A methionine on one of the target's helices offers a flexible, nonpolar side chain for a binder to gather around, with alanines, isoleucines and arginines filling out much of the nearby surface. The target is an HTH luxR-type domain-containing protein from Alphaproteobacteria, possibly just one domain of it, and the binder is a nanobody.

Target sequence: MYRFDNEAVQLTARELDVLRFVAMGRSAKETAIELNIAPCTVERHVENVRLKTRTRNRAHMIAHVIREGLLQLQQ

Starting nanobody: QWQLVESGGGLVQAGGSLRLSCTASGFTVGNNVMGWYRQTAGNEREWVAFILAGGLTIYADSVKGRFTISRDNAKNTVYLQMNSLKPEDTAVYYCAAINLLSNKQSWGQGTPVTVSS

This is the structural model for those sequences.
């Protein structure tokens, strides 16, 4: 469960995996290969997270999700 | 093995600037999430800034607009440019490297920063 602007947001395991690959510098095509899915499916996962988090900016959405994951990892 | 060496800390007056450096060995900074944390006595480490492998940067609200994280892949080094420093920025600053796919982490020894009023 990830928190966005004081609201708990449920992200799927595939959504989190996609965001981790993107945060590590992988393209949609590279991510698709690693996850054995189509590149358009990778793009759909990213957009679904943006919509779930109600963020206007894809980069801001990725940054926030990764920040929350890194804070949990530190603990 | 992953190693990080911080430098650039010191004593500075409020309103001043410092640039921290973190040089990595055993891995490439551009392939990992790199970040800075800071810690004051008796408190948990707090997150300051991250730079993602793709170049996207993320800042804590308390430093946004004053601090800039950057990297130089040719020197395998990450920087934290700290401007408009305040006494509450006084802490030991730690460089961290994190691979989000393997969960491998590495930390530097820390570099102390003191901001006097």
């Amino acid at each position: 469960m990830y928190r966005f602007d004081n609201e708990a947001v449920q992200l799927t395991a595939r959504e989190l995996d996609v965001l981790r690959f993107v945060a590590m510098g992988r393209s949609a095509k590279e991510t698709a290969i690693e996850l054995n899915i189509a590149p358009c499916t990778v793009e759909r996962h990213v957009e679904n997270v943006r919509l779930k988090t109600r963020t206007r900016n894809r980069a801001h959405m990725i940054a926030h999700v990764i920040r929350e994951g890194l804070l949990q990892l530190q603990q | 093995q992953w190693q990080l060496v911080e430098s650039g800390g010191g004593l500075v007056q409020a309103g001043g600037s410092l640039r921290l450096s973190c040089t990595a060995s055993g891995f490439t900074v551009g392939n990992n999430v790199m970040g800075w944390y800071r810690q004051t006595a008796g408190n948990e480490r707090e997150w300051v800034a991250f730079i993602l492998a793709g170049g996207l940067t993320i800042y804590a609200d308390s430093v946004k607009g004053r601090f800039t994280i950057s990297r130089d892949n040719a020197k395998n080094t990450v920087y934290l440019q700290m401007n408009s420093l305040k006494p509450e920025d006084t802490a030991v600053y730690y460089c961290a490297a994190i691979n989000l796919l393997s969960n491998k982490q590495s930390w530097g020894q820390g570099t102390p920063v003191t901001v006097s009023s």

Every structure and every effect on binding described here comes from computation, not from experiment. Numbering runs sequentially along each chain and follows no antibody scheme.

At the start, the methionine, target M24, meets binder A53 in CDR2 and N99, L100 and L101 in CDR3. Binder L56 and I58 lie along the target helix spanning A59 to R67. Each design is made from, and compared with, the best so far, called the incumbent.

N31D, in CDR1, leaves predicted binding about the same. Asparagine and aspartate both only graze target M24, so the new charge apparently has little to act on. Some contacts rearrange elsewhere, with binder F50 moving from target L70 to L71, but the starting nanobody remains the incumbent.

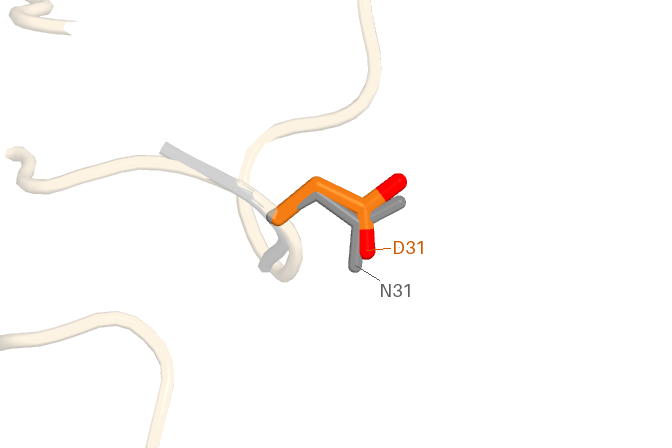
N31D is shown with no target residue near enough to draw; in the close-ups, old side chains are gray, new ones orange and target residues blue. These views use one predicted model apiece and draw its polar contacts as dashes; the text counts only contacts that most of the models share.

G54Q/N99L gives weaker predicted binding. Binder G54, in CDR2, sits just within reach of target A23 and G25, while N99 rests against target M24. The variant cannot be placed reliably, so its contacts are unknown. Glutamine may crowd a turn suited to glycine, or leucine may lack a polar group that CDR3 needs.

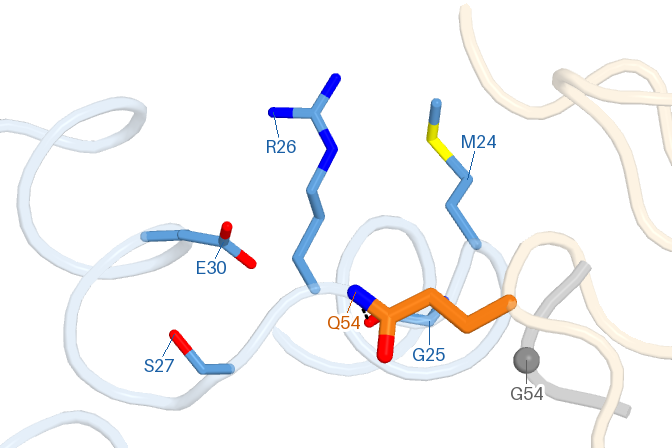
G54Q is shown with target M24, G25, R26, S27 and E30.

With L56I/L101E, predicted binding is weaker. In the incumbent, binder L56 fits against target A59, I62 and A63, and binder L101 covers target R20, F21 and M24. No dependable pose emerges. Glutamate could in principle pair with the arginine, but it would also put charge beside two nonpolar side chains; isoleucine's different branching may contribute too.

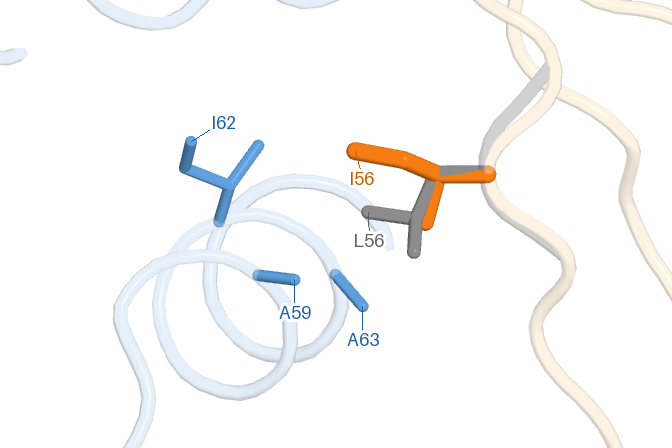
L56I is laid onto the earlier design's pose, beside target A59, I62 and A63.

N31E/A96Q makes predicted binding much stronger. Binder E31 only brushes target M24, as the asparagine did, and CDR3 position 96 has no consistent target contact before or after. What changes is the pose: binder F50 leaves target L70 for A63 and I66, framework W47 trades target L71 for A63, and framework Y37 loses target Q74. Seating aromatic rings against the helix may account for the gain, though the contacts do not reveal which edit causes the shift. This design becomes the incumbent, and both edits carry forward.

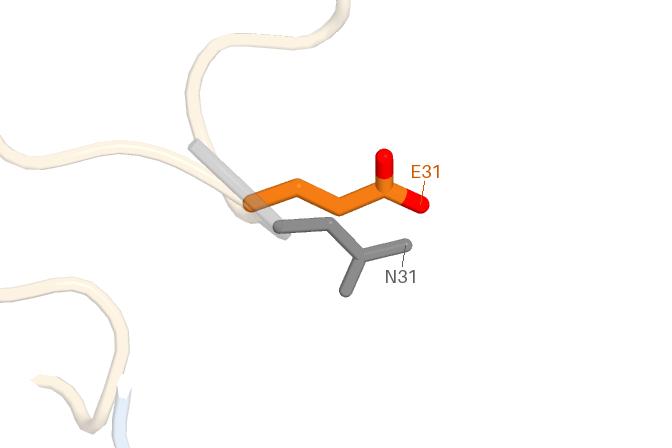
N31E is shown with no target residue close enough to appear.

I98E/S102L, both in CDR3, leads to much weaker predicted binding. Binder I98 lies against target L73 in the incumbent, whereas S102 hardly reaches target Q74. The variant has no trustworthy pose. A carboxylate in place of a hydrophobic contact is the likelier problem, since stripping water from a charge is costly without a partner.

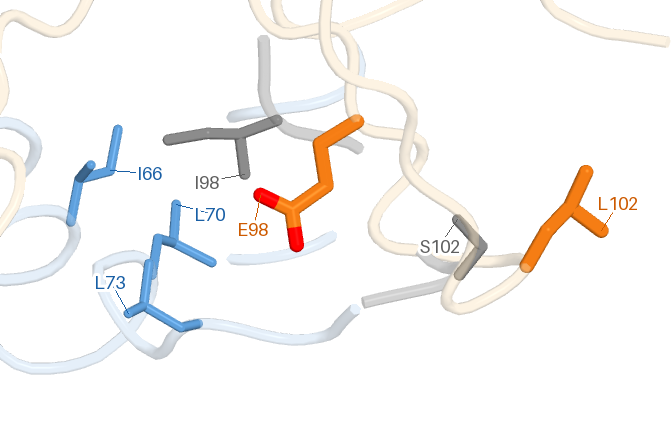
I98E/S102L is shown with target I66, L70 and L73.

For I58M/K104T, predicted binding is weaker. Methionine touches target A59, H60 and A63 just as isoleucine does, and binder position 104 stays at the fringe, near target Q74. Neighboring binder N103 loses its packing against target L73. That loss, or the cost of ordering a flexible methionine, could explain the result.

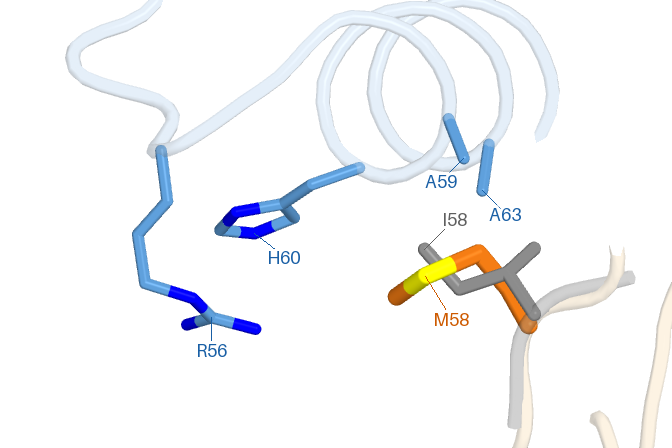
I58M is shown with target R56, A59, H60 and A63.

I58L/L101H/S102L weakens predicted binding. Binder L58 keeps target A59 and H60 but loses A63, and binder H101 keeps target F21 and M24 but loses R20. The leucine at 102 finds no lasting partner. Thinner packing on both target helices is a plausible cause, although the edits cannot be separated.

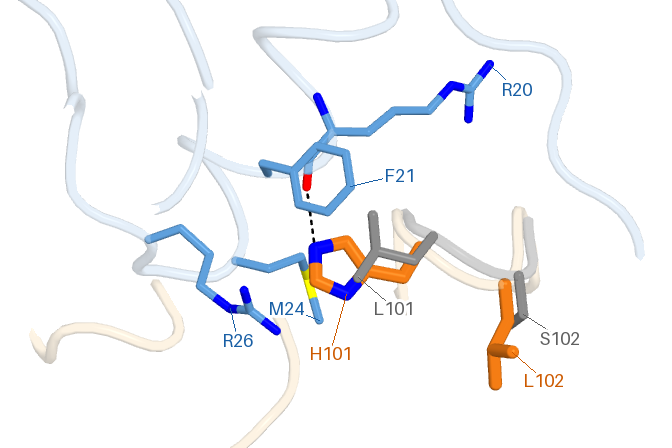
L101H/S102L is shown with target R20, F21, M24 and R26.

N103E/Q105K, in CDR3, yields weaker predicted binding. In the incumbent, binder N103 hydrogen-bonds to target R20, and both edited residues lie against target L73 and form backbone hydrogen bonds with target Q74. Binder E103 gains a salt bridge to target R20, but neither position keeps its hold on the target's tail, and binder L100 loses its backbone bond to that arginine. The ion pair seemingly does not repay these losses.

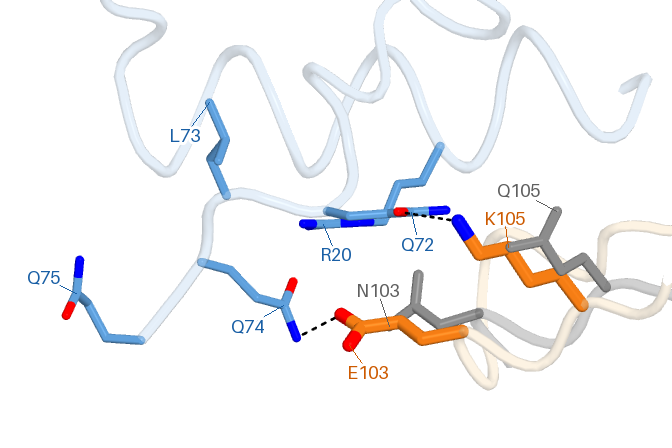
N103E/Q105K is shown with target R20 and Q72 through Q75.

After N32F/T57V/L100D, predicted binding is far weaker. Binder N32 and T57 are peripheral, but L100 nestles among target R20, M24, I66 and L71, with its backbone hydrogen-bonded to the arginine. The variant's placement is uncertain. A short, charged aspartate in that largely nonpolar hollow is the main suspect, though it is not tested alone.

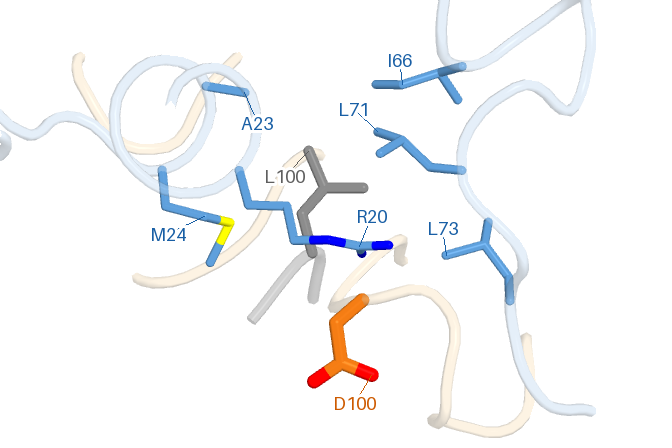
L100D is laid onto the earlier design's pose, among target R20, A23, M24, I66, L71 and L73.

I58L/Q105I results in weaker predicted binding. Binder L58 exchanges target H60 for I62. Binder I105 touches target Q72, giving up the glutamine's contact with target L73 and its backbone bond to Q74. Despite some new contacts elsewhere, binder I98 loses target L73, and binder L100 loses target I66 and its bond to R20, suggesting that CDR3 sits less snugly.

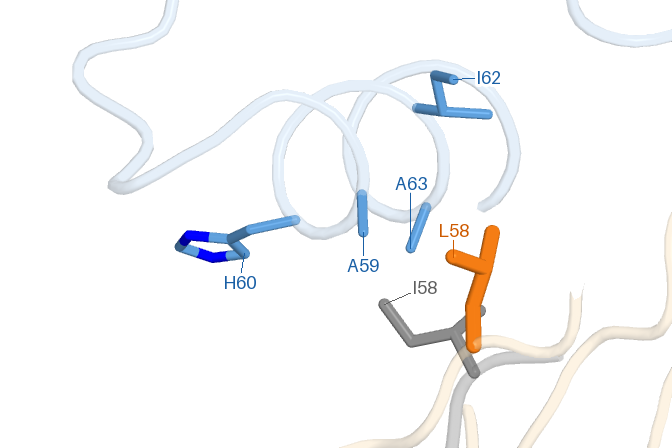
I58L is shown with target A59, H60, I62 and A63.

With F50R/L101V, predicted binding becomes much weaker. No reliable complex is modelled, so only the old contacts offer clues. Arginine brings a charge to where binder F50 covers target A63 and I66, while valine shortens the side chain spanning target R20, F21 and M24. Either could undermine hydrophobic packing.

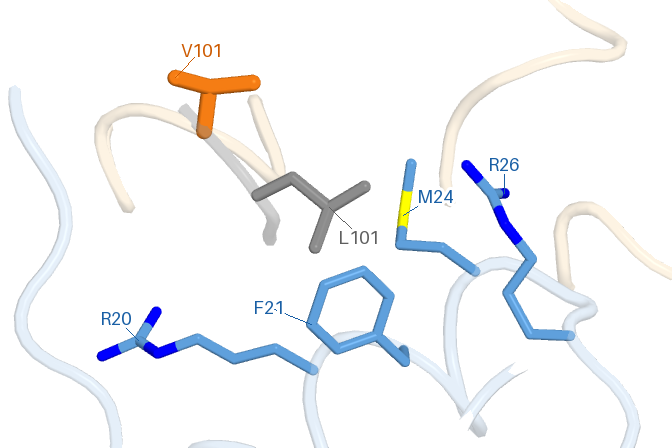
L101V is laid onto the earlier design's pose, beside target R20, F21, M24 and R26.

G54Y/L100W/Q105T sharply weakens predicted binding. Tyrosine adds bulk near target G25, tryptophan must fit the leucine's space between target M24, I66 and L71, and threonine replaces the glutamine lying along target L73 and Q74. The pose is unresolved, but crowding is a reasonable inference: a hydrophobic side chain can still be too large for a hydrophobic site.

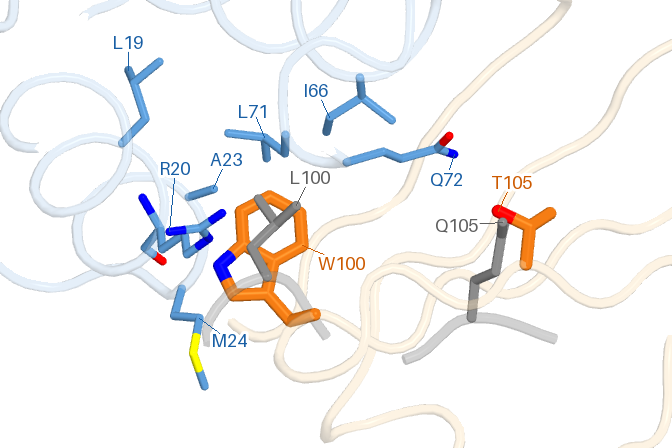
L100W/Q105T is shown with target residues including R20, M24, I66, L71 and Q72.

V33I, in CDR1, makes predicted binding stronger. Valine packs only against target I66; isoleucine keeps that contact and also reaches target A23 and M24. Its extra carbon appears to fill a nonpolar gap between the helices, outweighing the contact that binder N103 loses with target L73. Here a lone edit earns the credit, and V33I joins the incumbent.

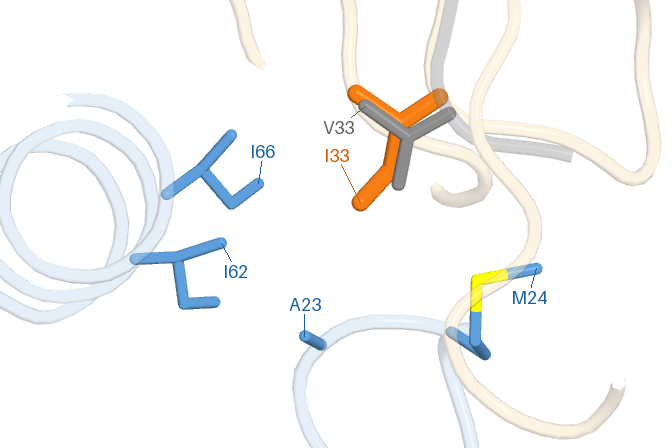
V33I is shown with target A23, M24, I62 and I66.

L52D, in CDR2, makes predicted binding much weaker. Leucine rests on target A59 and I62, whereas aspartate gives up both for a salt bridge with target R58. Water competes well for charged groups, so this pairing is probably worth less than the nonpolar burial it replaces.

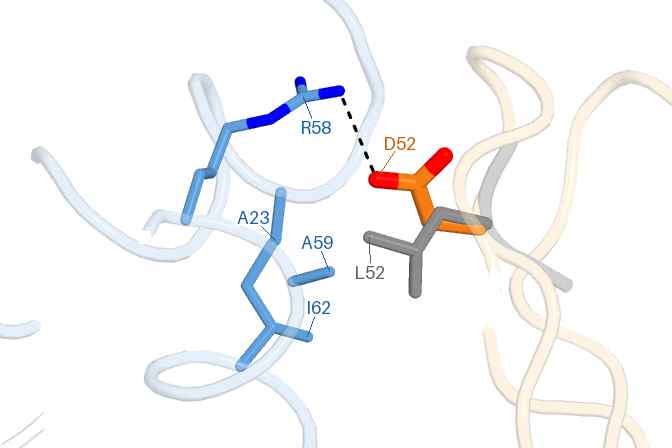
L52D is shown with target A23, R58, A59 and I62.

For I33F/N99F/N103Y, predicted binding is far weaker. Binder I33 and N99 both touch target M24 in the incumbent, and binder N103 bonds to target R20 and Q74. Three aromatic rings may overfill this closely fitted region, although without a credible pose that remains conjecture.

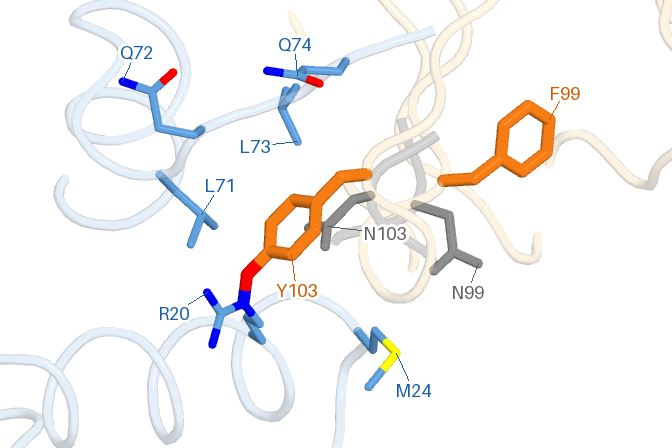
N99F/N103Y is shown with target R20, M24 and L71 through Q74.

I98S/S102L produces weaker predicted binding. Binder I98 bridges target I66 and L73, but the small, polar serine merely skims target M24; position 102 has no steady contact either way. The pose shifts, with binder I33 losing target I66 and binder W47 and F50 losing target A63. The isoleucine at 98 thus seems to help seat its neighbors.

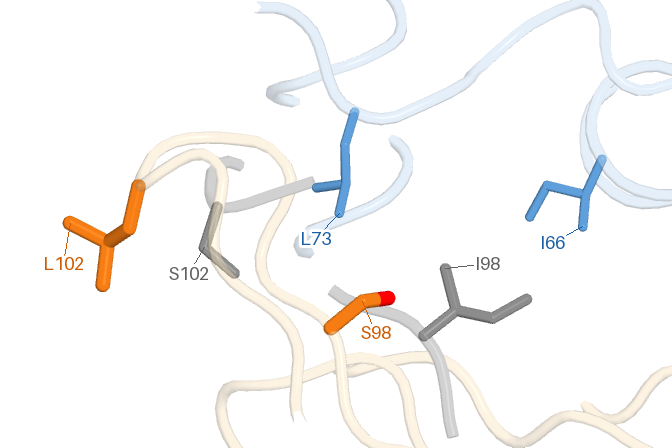
I98S/S102L is shown with target I66 and L73.

With A53P/S102L/N103L, predicted binding is stronger. Binder L103 gives up the asparagine's hydrogen bond to target R20 and instead packs against target R20, L71 and L73, while keeping the backbone bond to Q74. The arginine gains a hydrogen bond from the backbone of binder L101. Proline at 53 touches target M24 as alanine did, and binder L102 has no regular partner. Added packing at 103 with the backbone pairing intact is the likeliest explanation, though proline may also stiffen CDR2. All three edits pass into the new incumbent.

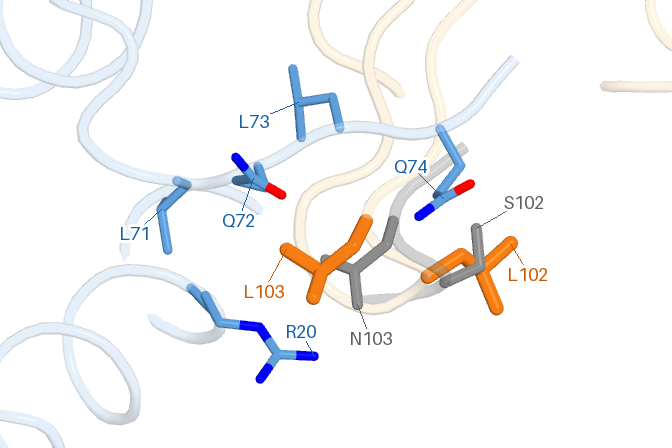
S102L/N103L is shown with target R20 and L71 through Q74.

N99S leaves predicted binding much weaker. Asparagine leans on target M24, while serine loses that contact and only grazes target L73. Binder L100 gains target A23, but binder L101 comes away from target R20. So large an effect from one small edit suggests that asparagine also helps shape CDR3.

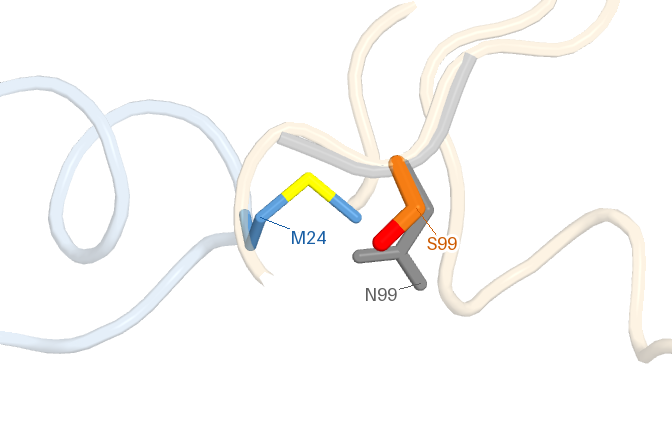
N99S is shown with target M24.

I33W/L101E/K104G gives far weaker predicted binding. Binder W33 hydrogen-bonds to the backbone of target A23 and packs against target I62, A63 and I66. However, it no longer covers target M24, binder L52 loses target A59 and I62, and binder W47 loses target A63. Binder E101 retains only glancing contact with target R20 and M24, and position 104 stays marginal. The tryptophan probably displaces its neighbors while the glutamate abandons useful packing.

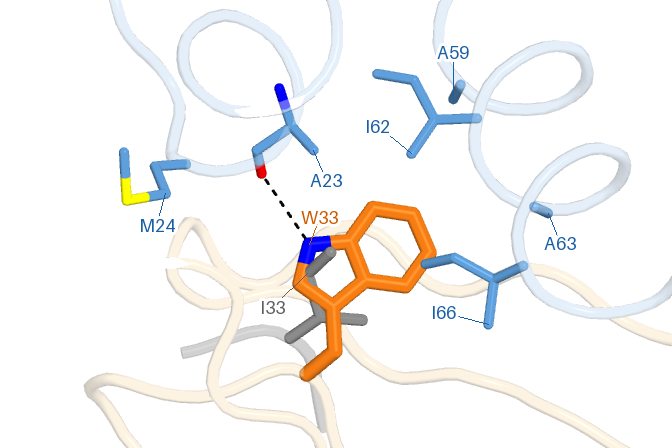
I33W is shown with target A23, M24, A59, I62, A63 and I66.

The best design overall carries N31E/V33I/A53P/A96Q/S102L/N103L. Its predicted binding is much stronger than that of the starting nanobody, and its interface is modelled with confidence.

Its sequence is: QWQLVESGGGLVQAGGSLRLSCTASGFTVGENIMGWYRQTAGNEREWVAFILPGGLTIYADSVKGRFTISRDNAKNTVYLQMNSLKPEDTAVYYCQAINLLLLKQSWGQGTPVTVSS

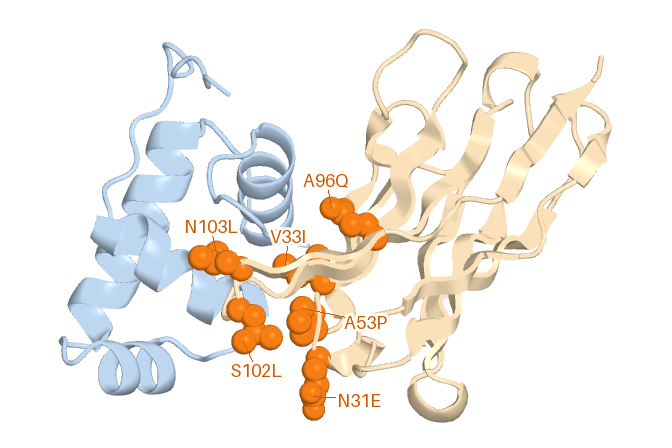
The whole final complex is shown with the target in pale blue, the binder in pale orange and side chains that differ from the start as orange spheres.

Against this target, the predictions favor closely fitted hydrophobic coverage of both helices. Around target R20, F21, M24 and I66, that means medium-sized aliphatic side chains on the binder: isoleucine at 33 and 98 and leucine at 100 and 101, supported by P53 and an asparagine at 99. Along target A59 to R67, it means the binder's aromatic W47 and F50 together with L52 and I58. At the target's tail, binder L103 and Q105 pack against L73 and pair with the backbone of Q74. Binder E31 and Q96 are favored as a pair, apparently through the pose, while L102 has no demonstrated benefit of its own.

The predictions disfavor designs that put charge at the binder's packing positions 50, 52, 98, 100 or 101, large rings at 33, 99 or 100, or serine at 98 or 99, although only L52D and N99S are isolated among these. The target's arginines invite salt bridges, yet both designs that gain one lose packing and have weaker predicted binding. In the best model, target R20 is instead held by backbone hydrogen bonds, with leucines packed around it.